# Editing a minibinder against steroid Delta-isomerase

The target is steroid Delta-isomerase from Pseudomonas putida.

Target sequence: MNLPTAQEVQGLMARYIELVDVGDIEAIVQMYADDATVEDPFGQPPIHGREQIAAFYRQGLGGGKVRACLTGPVRASHNGCGAMPFRVEMVWNGQPCALDVIDVMRFDEHGRIQTMQAYWSEVNLSVREPQ

Starting minibinder: MEEPEDLSFEEAEERFRALIREFYKNPEMANDAAFVIRFIKFYAYFKRDDRATEEFKEEAREAKRALKKELEKHEGESFFFFLKRAIDFLE

Computed backbone of the complex, before any changes:
Amino acid sequence: MNLPTAQEVQGLMARYIELVDVGDIEAIVQMYADDATVEDPFGQPPIHGREQIAAFYRQGLGGGKVRACLTGPVRASHNGCGAMPFRVEMVWNGQPCALDVIDVMRFDEHGRIQTMQAYWSEVNLSVREPQ
Amino acid sequence: MEEPEDLSFEEAEERFRALIREFYKNPEMANDAAFVIRFIKFYAYFKRDDRATEEFKEEAREAKRALKKELEKHEGESFFFFLKRAIDFLE
Repeated sequence: MNLPTAQEVQGLMARYIELVDVGDIEAIVQMYADDATVEDPFGQPPIHGREQIAAFYRQGLGGGKVRACLTGPVRASHNGCGAMPFRVEMVWNGQPCALDVIDVMRFDEHGRIQTMQAYWSEVNLSVREPQ
Repeated sequence: MEEPEDLSFEEAEERFRALIREFYKNPEMANDAAFVIRFIKFYAYFKRDDRATEEFKEEAREAKRALKKELEKHEGESFFFFLKRAIDFLE
């Protein structure tokens, strides 16, 4: 595998969201480079390596039903990077909640995620209202 | 959901003081996602605002600490994980 093209970045990042949506933590971890870093939310100390990344996703996805979907197209660069808007949805004590995130990823020359930065804070948390 | 940015400073301060009083009167409000998210949003707003007195900011930090302690009863749940991460970086 080479550094992904912009089209390949779009496909990889869309696949990542699909894996988050189904909660397939092992498949998510396999998308990362062995020495990858994750900053989630951006501004927190990064976590390093697949072991810490697996623990992170277990804590975030393993505690309940979490759904995720893109809320706009993946933006991809010609140099193996992309950014995407998506929404995470979950239910807490019977209340539907949501988190709006932008993920920024840089891929390595093997098509794996080398760095991931998730942009969100308290301003992106909400309780969804029934329609 | 009511956002602090949509209120005058004085309205936002009054509303946040009401949230703090409500929590101290009824700590089970930590089980209400709407309450917790609103509390966190108001806390973040006043933490950054130079118009807020240091005494008010200290009161808010104490209330946030108490809220966080109540939220720990939900440790292991996915949404608590996101809430904790949001809170921890507001100091």

All structures and outcomes here are computed predictions, and none comes from an experiment.

## Beside the target's W92 and Q95

Trial 1 changes the binder's D to K at position 32 and A to R at position 33, for a large predicted loss. D32, in a loop, hydrogen-bonds to the target's Q95, whereas lysine only grazes target W92. On helix 3, the small A33 fits against both of those residues. Arginine reaches further, to target P96, C97 and V127, but hydrogen bonds elsewhere disappear. Long, positive side chains may unsettle this close fit, though neither edit is tested alone. The starting sequence remains the working design.

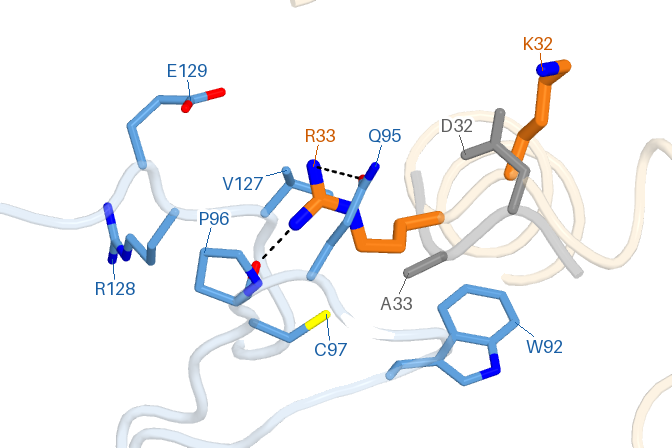
The edits at positions 32 (D to K) and 33 (A to R) near target W92, Q95 and V127, with old side chains gray, new ones orange and target residues blue. Throughout, dashed lines are the polar contacts of just the one model drawn; the description keeps to bonds found in a majority of the models.

## Along the binder's helix 5

Trial 2 pairs F to L at position 79 with R to I at position 85, and the ranking hardly moves. Leucine keeps the phenylalanine's contacts with target M90, W92 and C97 but falls short of L125. Isoleucine stays against target P41 and W120, giving up the arginine's contact with F56 and its hydrogen bonds to Q44 and the D40 backbone. Those bonds seem dispensable, perhaps because water can satisfy the same groups. Neither edit is kept.

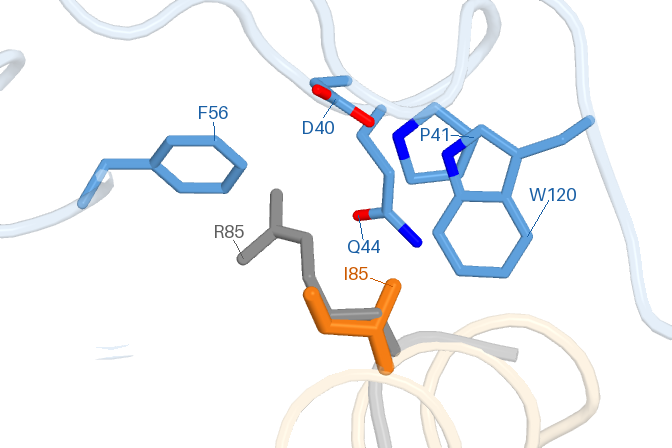
R to I at position 85, with target D40, P41, Q44, F56 and W120.

In trial 3, I to L at position 37 and R to Q at position 85 make a slightly poorer predicted binder, so both are dropped. Leucine adds target V127 to the existing contacts with L125 and S126, while the binder's nearby K41 loses its hydrogen bond to the L125 backbone. Glutamine holds on to target D40, P41 and W120 but not Q44 or F56. Either edit could carry the small cost.

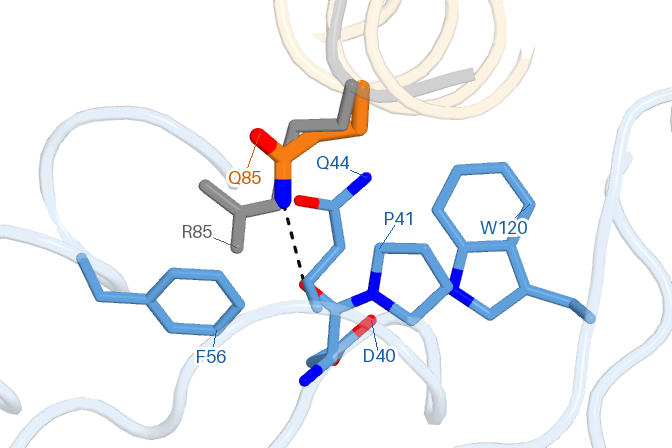
R to Q at position 85, near target D40, P41, Q44, F56 and W120.

Trial 4, L to H at position 90, is predicted to be harmless but brings no gain. Both side chains rest against the target's E122, and histidine also hydrogen-bonds to it. Meanwhile the binder's K41 and S78 lose bonds to the backbone of target L125 and G63, which may cancel any benefit. Leucine stays.

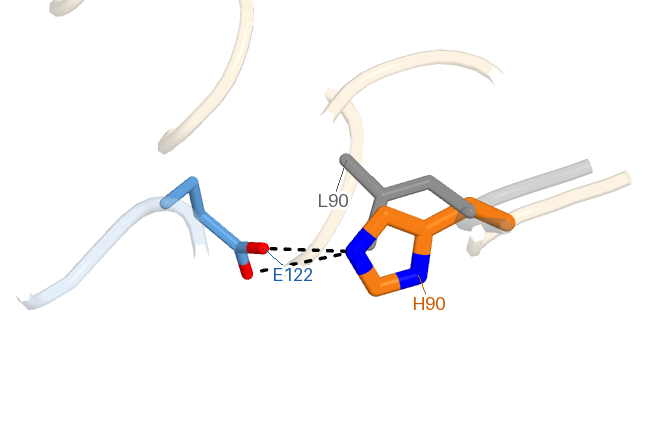
L to H at position 90, beside target E122.

Trial 5 makes the edit F to L at position 79 on its own and ranks level with the working design, which is retained. Again the smaller side chain covers target M90, W92 and C97 and misses L125. An aliphatic group appears to serve this hydrophobic patch about as well as a ring. It also suggests that the isoleucine in trial 2 is close to neutral.

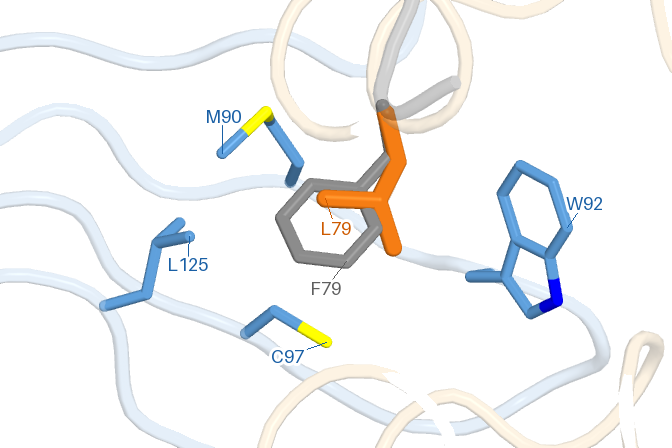
F to L at position 79, among target M90, W92, C97 and L125.

## Around the target's M90, W92 and W120

Trial 6 combines F to I at position 46 with E to D at position 77, giving a slight predicted gain. Position 46, on helix 3, has no lasting contact with the target in either form. In the loop before helix 5, the shorter aspartate leans against target W92 where glutamate formed a hydrogen bond. The contacts do not explain the gain or show which edit supplies it. Both enter the working design.

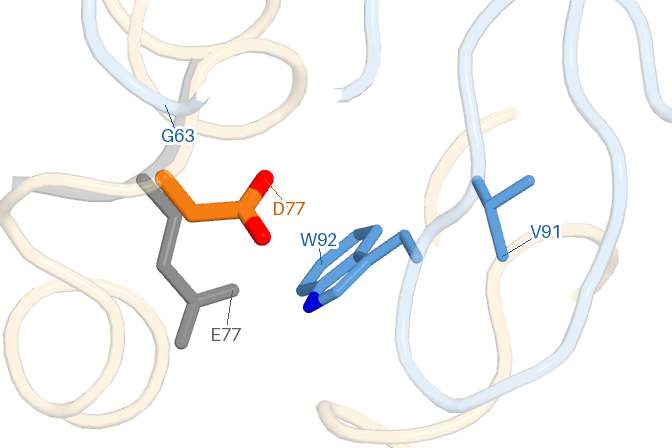
E to D at position 77, with target G63, V91 and W92.

With D to V at position 77 and A to D at position 86, trial 7 ranks lower and is set aside. Valine keeps little of the aspartate's contact with target W92. On helix 5, A86 touches target W120, and its replacement extends to S121 and E122. D86 gains a hydrogen bond to the E122 backbone but brings its negative charge close to that residue's own. Repulsion is a plausible cause, though the loosened W92 contact may contribute.

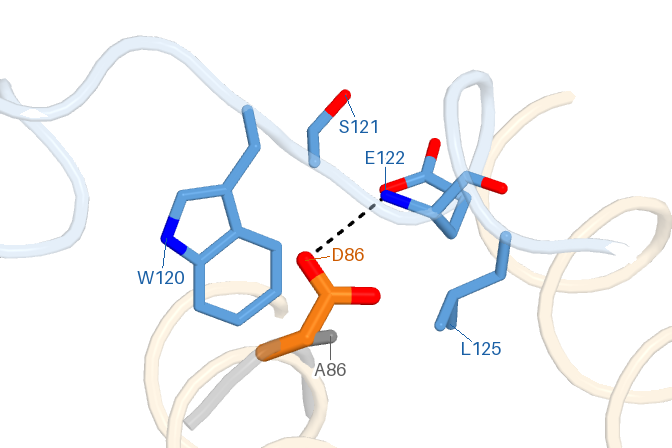
A to D at position 86, near target W120, S121 and E122.

Trial 8 tries N to D at position 31 with F to L at position 79, and predicted binding is essentially unchanged. Residue 31, on helix 2, hydrogen-bonds through its backbone, with its target partners shifting from N93 and Q95 to W92 and N93. Backbone bonding may be why a different side chain is tolerated. L79 now touches only target M90 and W92. Neither edit is carried forward.

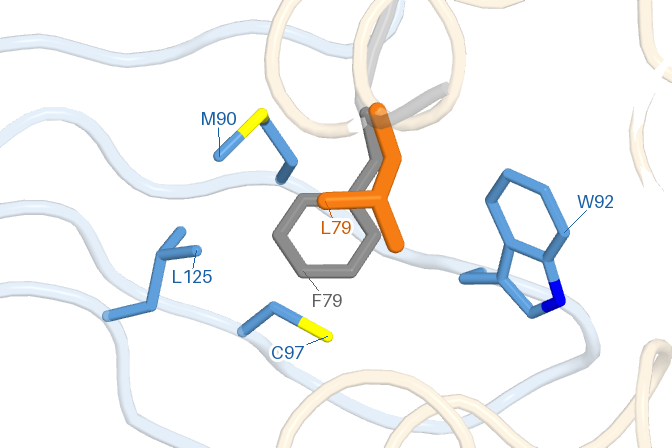
F to L at position 79, shown with target M90, W92, C97 and L125.

Trial 9 brings A to E at position 34 and F to Y at position 82, and it ranks slightly higher. Residue 34, on helix 3, only skims target Q95 and V127 before and after. On helix 5, tyrosine preserves the ring's contacts with target M90, L99 and W120 and adds G60. The extra reach of its hydroxyl group could account for the gain, but no trial separates the edits. The working design takes both.

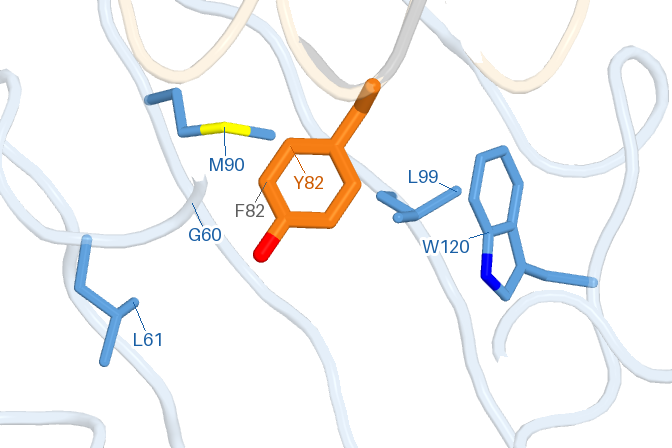
F to Y at position 82, among target G60, M90, L99 and W120.

Trial 10, F to W at position 79 plus F to Q at position 81, is predicted to be harmful. Tryptophan retains the old contacts and spreads onto target A98 and L99. Also on helix 5, F81 lies across target F56, Q59 and G60, of which glutamine keeps only Q59. Losing the aromatic contact with F56 may be the problem, or the larger W79 may crowd its site. Both phenylalanines stay.

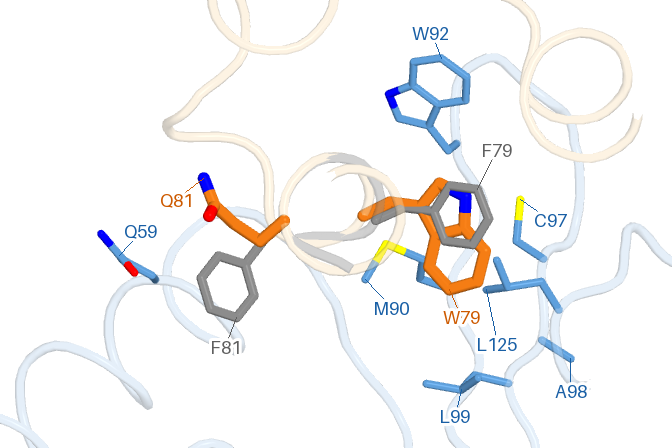
F to W at position 79 and F to Q at position 81, with target Q59, M90, W92, C97 and L99.

In trial 11, H to Y at position 74 makes no real difference to the ranking and is not adopted. Either ring on helix 4 sits against the target's W92, and tyrosine also touches and hydrogen-bonds to N93. A bond to this polar loop residue may be worth little more than the bonds to water it replaces.

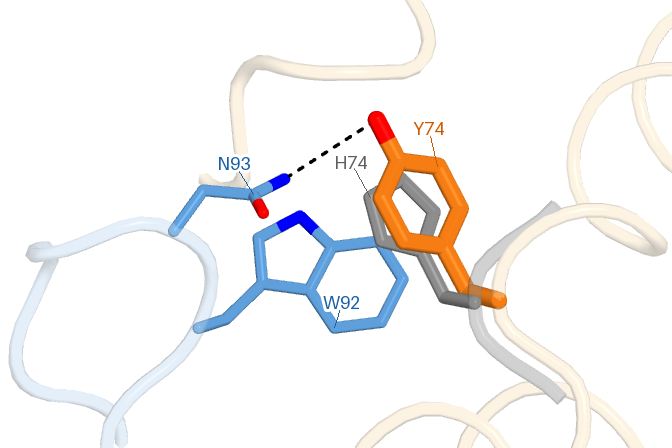
H to Y at position 74, beside target W92 and N93.

## The target's glycine-rich stretch

Trial 12 changes D to F at position 32 and S to I at position 78, producing a far poorer predicted binder. F32 settles against target Q95, which the aspartate only brushes in the working design. S78, at the start of helix 5, hydrogen-bonds to the backbone of target G60 and G63. Isoleucine has no hydroxyl and instead presses against G60, L61 and V66, while the binder's H74 and D77 lose touch with target W92. Both edits are discarded.

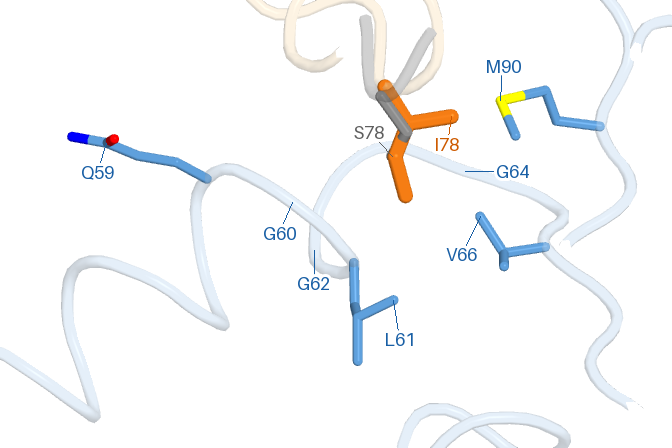
S to I at position 78, near target G60, L61 and V66.

Trial 13 makes a single edit, S to P at position 78, and the result is a predicted loss. Proline also trades the serine's hydrogen bonds for nonpolar contact, here with target G60 and V66, and the binder's D77 again parts from target W92. Glycines leave their backbone accessible, so a small hydroxyl probably suits this stretch better than a hydrocarbon does. Serine is retained.

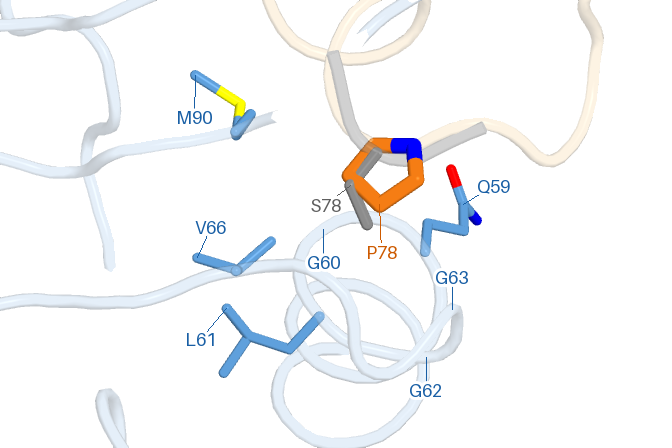
S to P at position 78, with target G60, G63 and V66.

## The target's P41 loop

Trial 14, F to Q at position 89, is predicted to be helpful. Near the end of helix 5, the phenylalanine lies against target G43 and Q44. Glutamine keeps Q44, leaves G43 and picks up P41 and S121, so it touches two separate target loops. A flexible, polar side chain may suit this fairly polar spot better than a rigid ring, although it shows no hydrogen bond of its own. Further away, the backbone of binder A30 gains a bond to target W92. Q89 joins the working design.

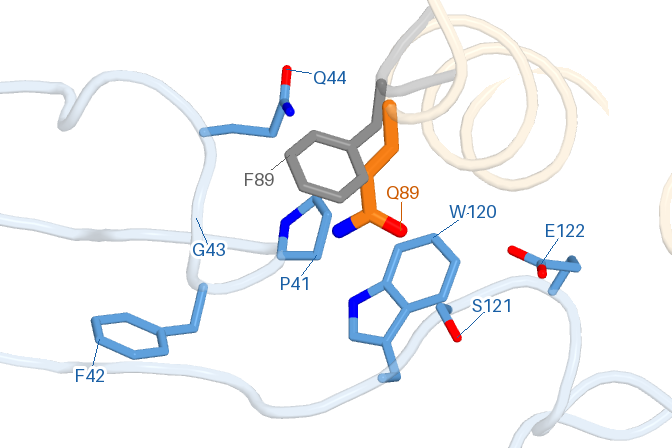
F to Q at position 89, among target P41, G43, Q44 and S121.

## The first turns of helix 5

Trial 15 swaps L to I at position 83 and ranks about the same, so leucine stays. L83 touches the target's W92, while isoleucine, which branches closer to the backbone, makes only a glancing contact with target L125. Other binder residues surround W92 and may make this contact redundant.

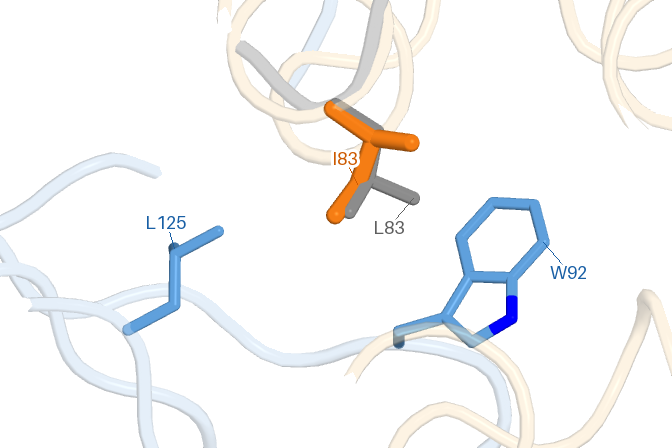
L to I at position 83, with target W92 and L125.

For trial 16, the edit is F to L at position 80, with a neutral predicted effect. The phenylalanine reaches target W92, and leucine has no consistent target contact. The binder's H74 also slips away from W92 as V36 moves in, which again suggests that the residues around this tryptophan can stand in for one another. The working design keeps F80.

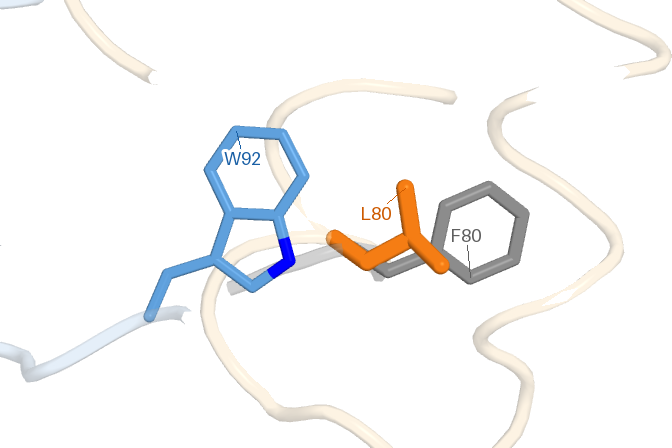
F to L at position 80, near target W92.

Trial 17 joins S to L at position 78 with L to F at position 83, and it ranks lower. L78 meets target G60, L61, K65 and V66 but cannot make the serine's hydrogen bonds to the target backbone. Residue 83 moves from target W92 to L125, a shift much like the one tolerated in trial 15. That makes the loss of serine the likelier cause, though the bulkier F83 could share the blame. Neither edit is kept.

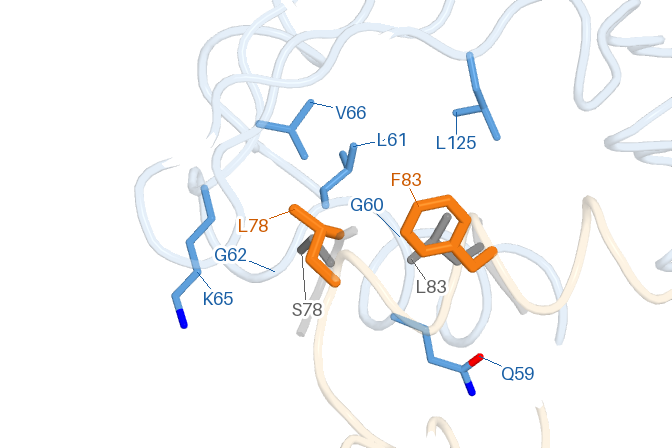
S to L at position 78 and L to F at position 83, with target G60, L61, K65, V66 and L125.

## The whole interface

The best design overall is the working design from trial 14: MEEPEDLSFEEAEERFRALIREFYKNPEMANDAEFVIRFIKFYAYIKRDDRATEEFKEEAREAKRALKKELEKHEGDSFFFYLKRAIDQLE

It carries A to E at position 34, F to I at position 46, E to D at position 77, F to Y at position 82 and F to Q at position 89. Together these make it a far better predicted binder than the start, with a confidently modelled interface. Only the edit at position 89 is shown to help by itself.

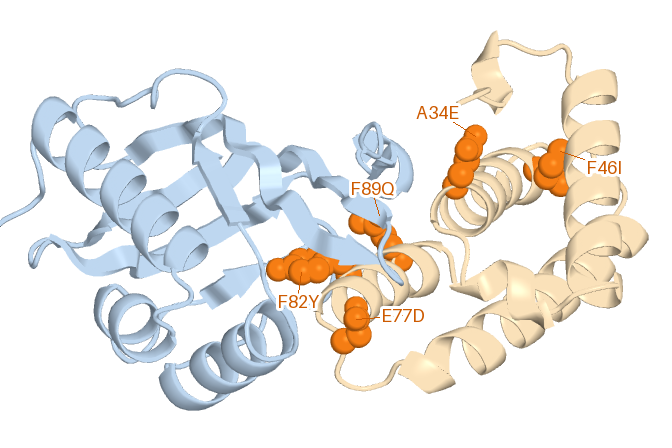
The whole final complex, with the target pale blue, the binder pale orange and the side chains that differ from the start as orange spheres.

The predictions favor a binder that lays helix 5 across the target's hydrophobic surface. Position 79 takes phenylalanine or leucine against target M90 and W92. The best design has an aromatic ring at 81, against target F56, and a tyrosine at 82, among target M90, L99 and W120, though the evidence for both comes from paired edits. Helix 3 adds contacts along target E122 to S126, and binder residues 33, 71, 74, 77, 80 and 83 gather around target W92. Of these, 74, 80 and 83 each tolerate a substitution.

Toward the ends of helix 5, the predictions favor polar side chains: serine at 78 to bond with the target's glycine-rich backbone, and glutamine at 89 between target P41 and S121. Positions 85 and 90 appear more forgiving.

The clearest thing to avoid is a nonpolar replacement for S78, since every design with one ranks lower. Paired edits also caution against an acid at 86 beside target E122, long positive side chains at 32 and 33, and tryptophan at 79 combined with glutamine at 81. Several of these edits enlarge a residue's reach across the target and still accompany a predicted loss, so matching the local size and polarity seems to matter more than adding contact.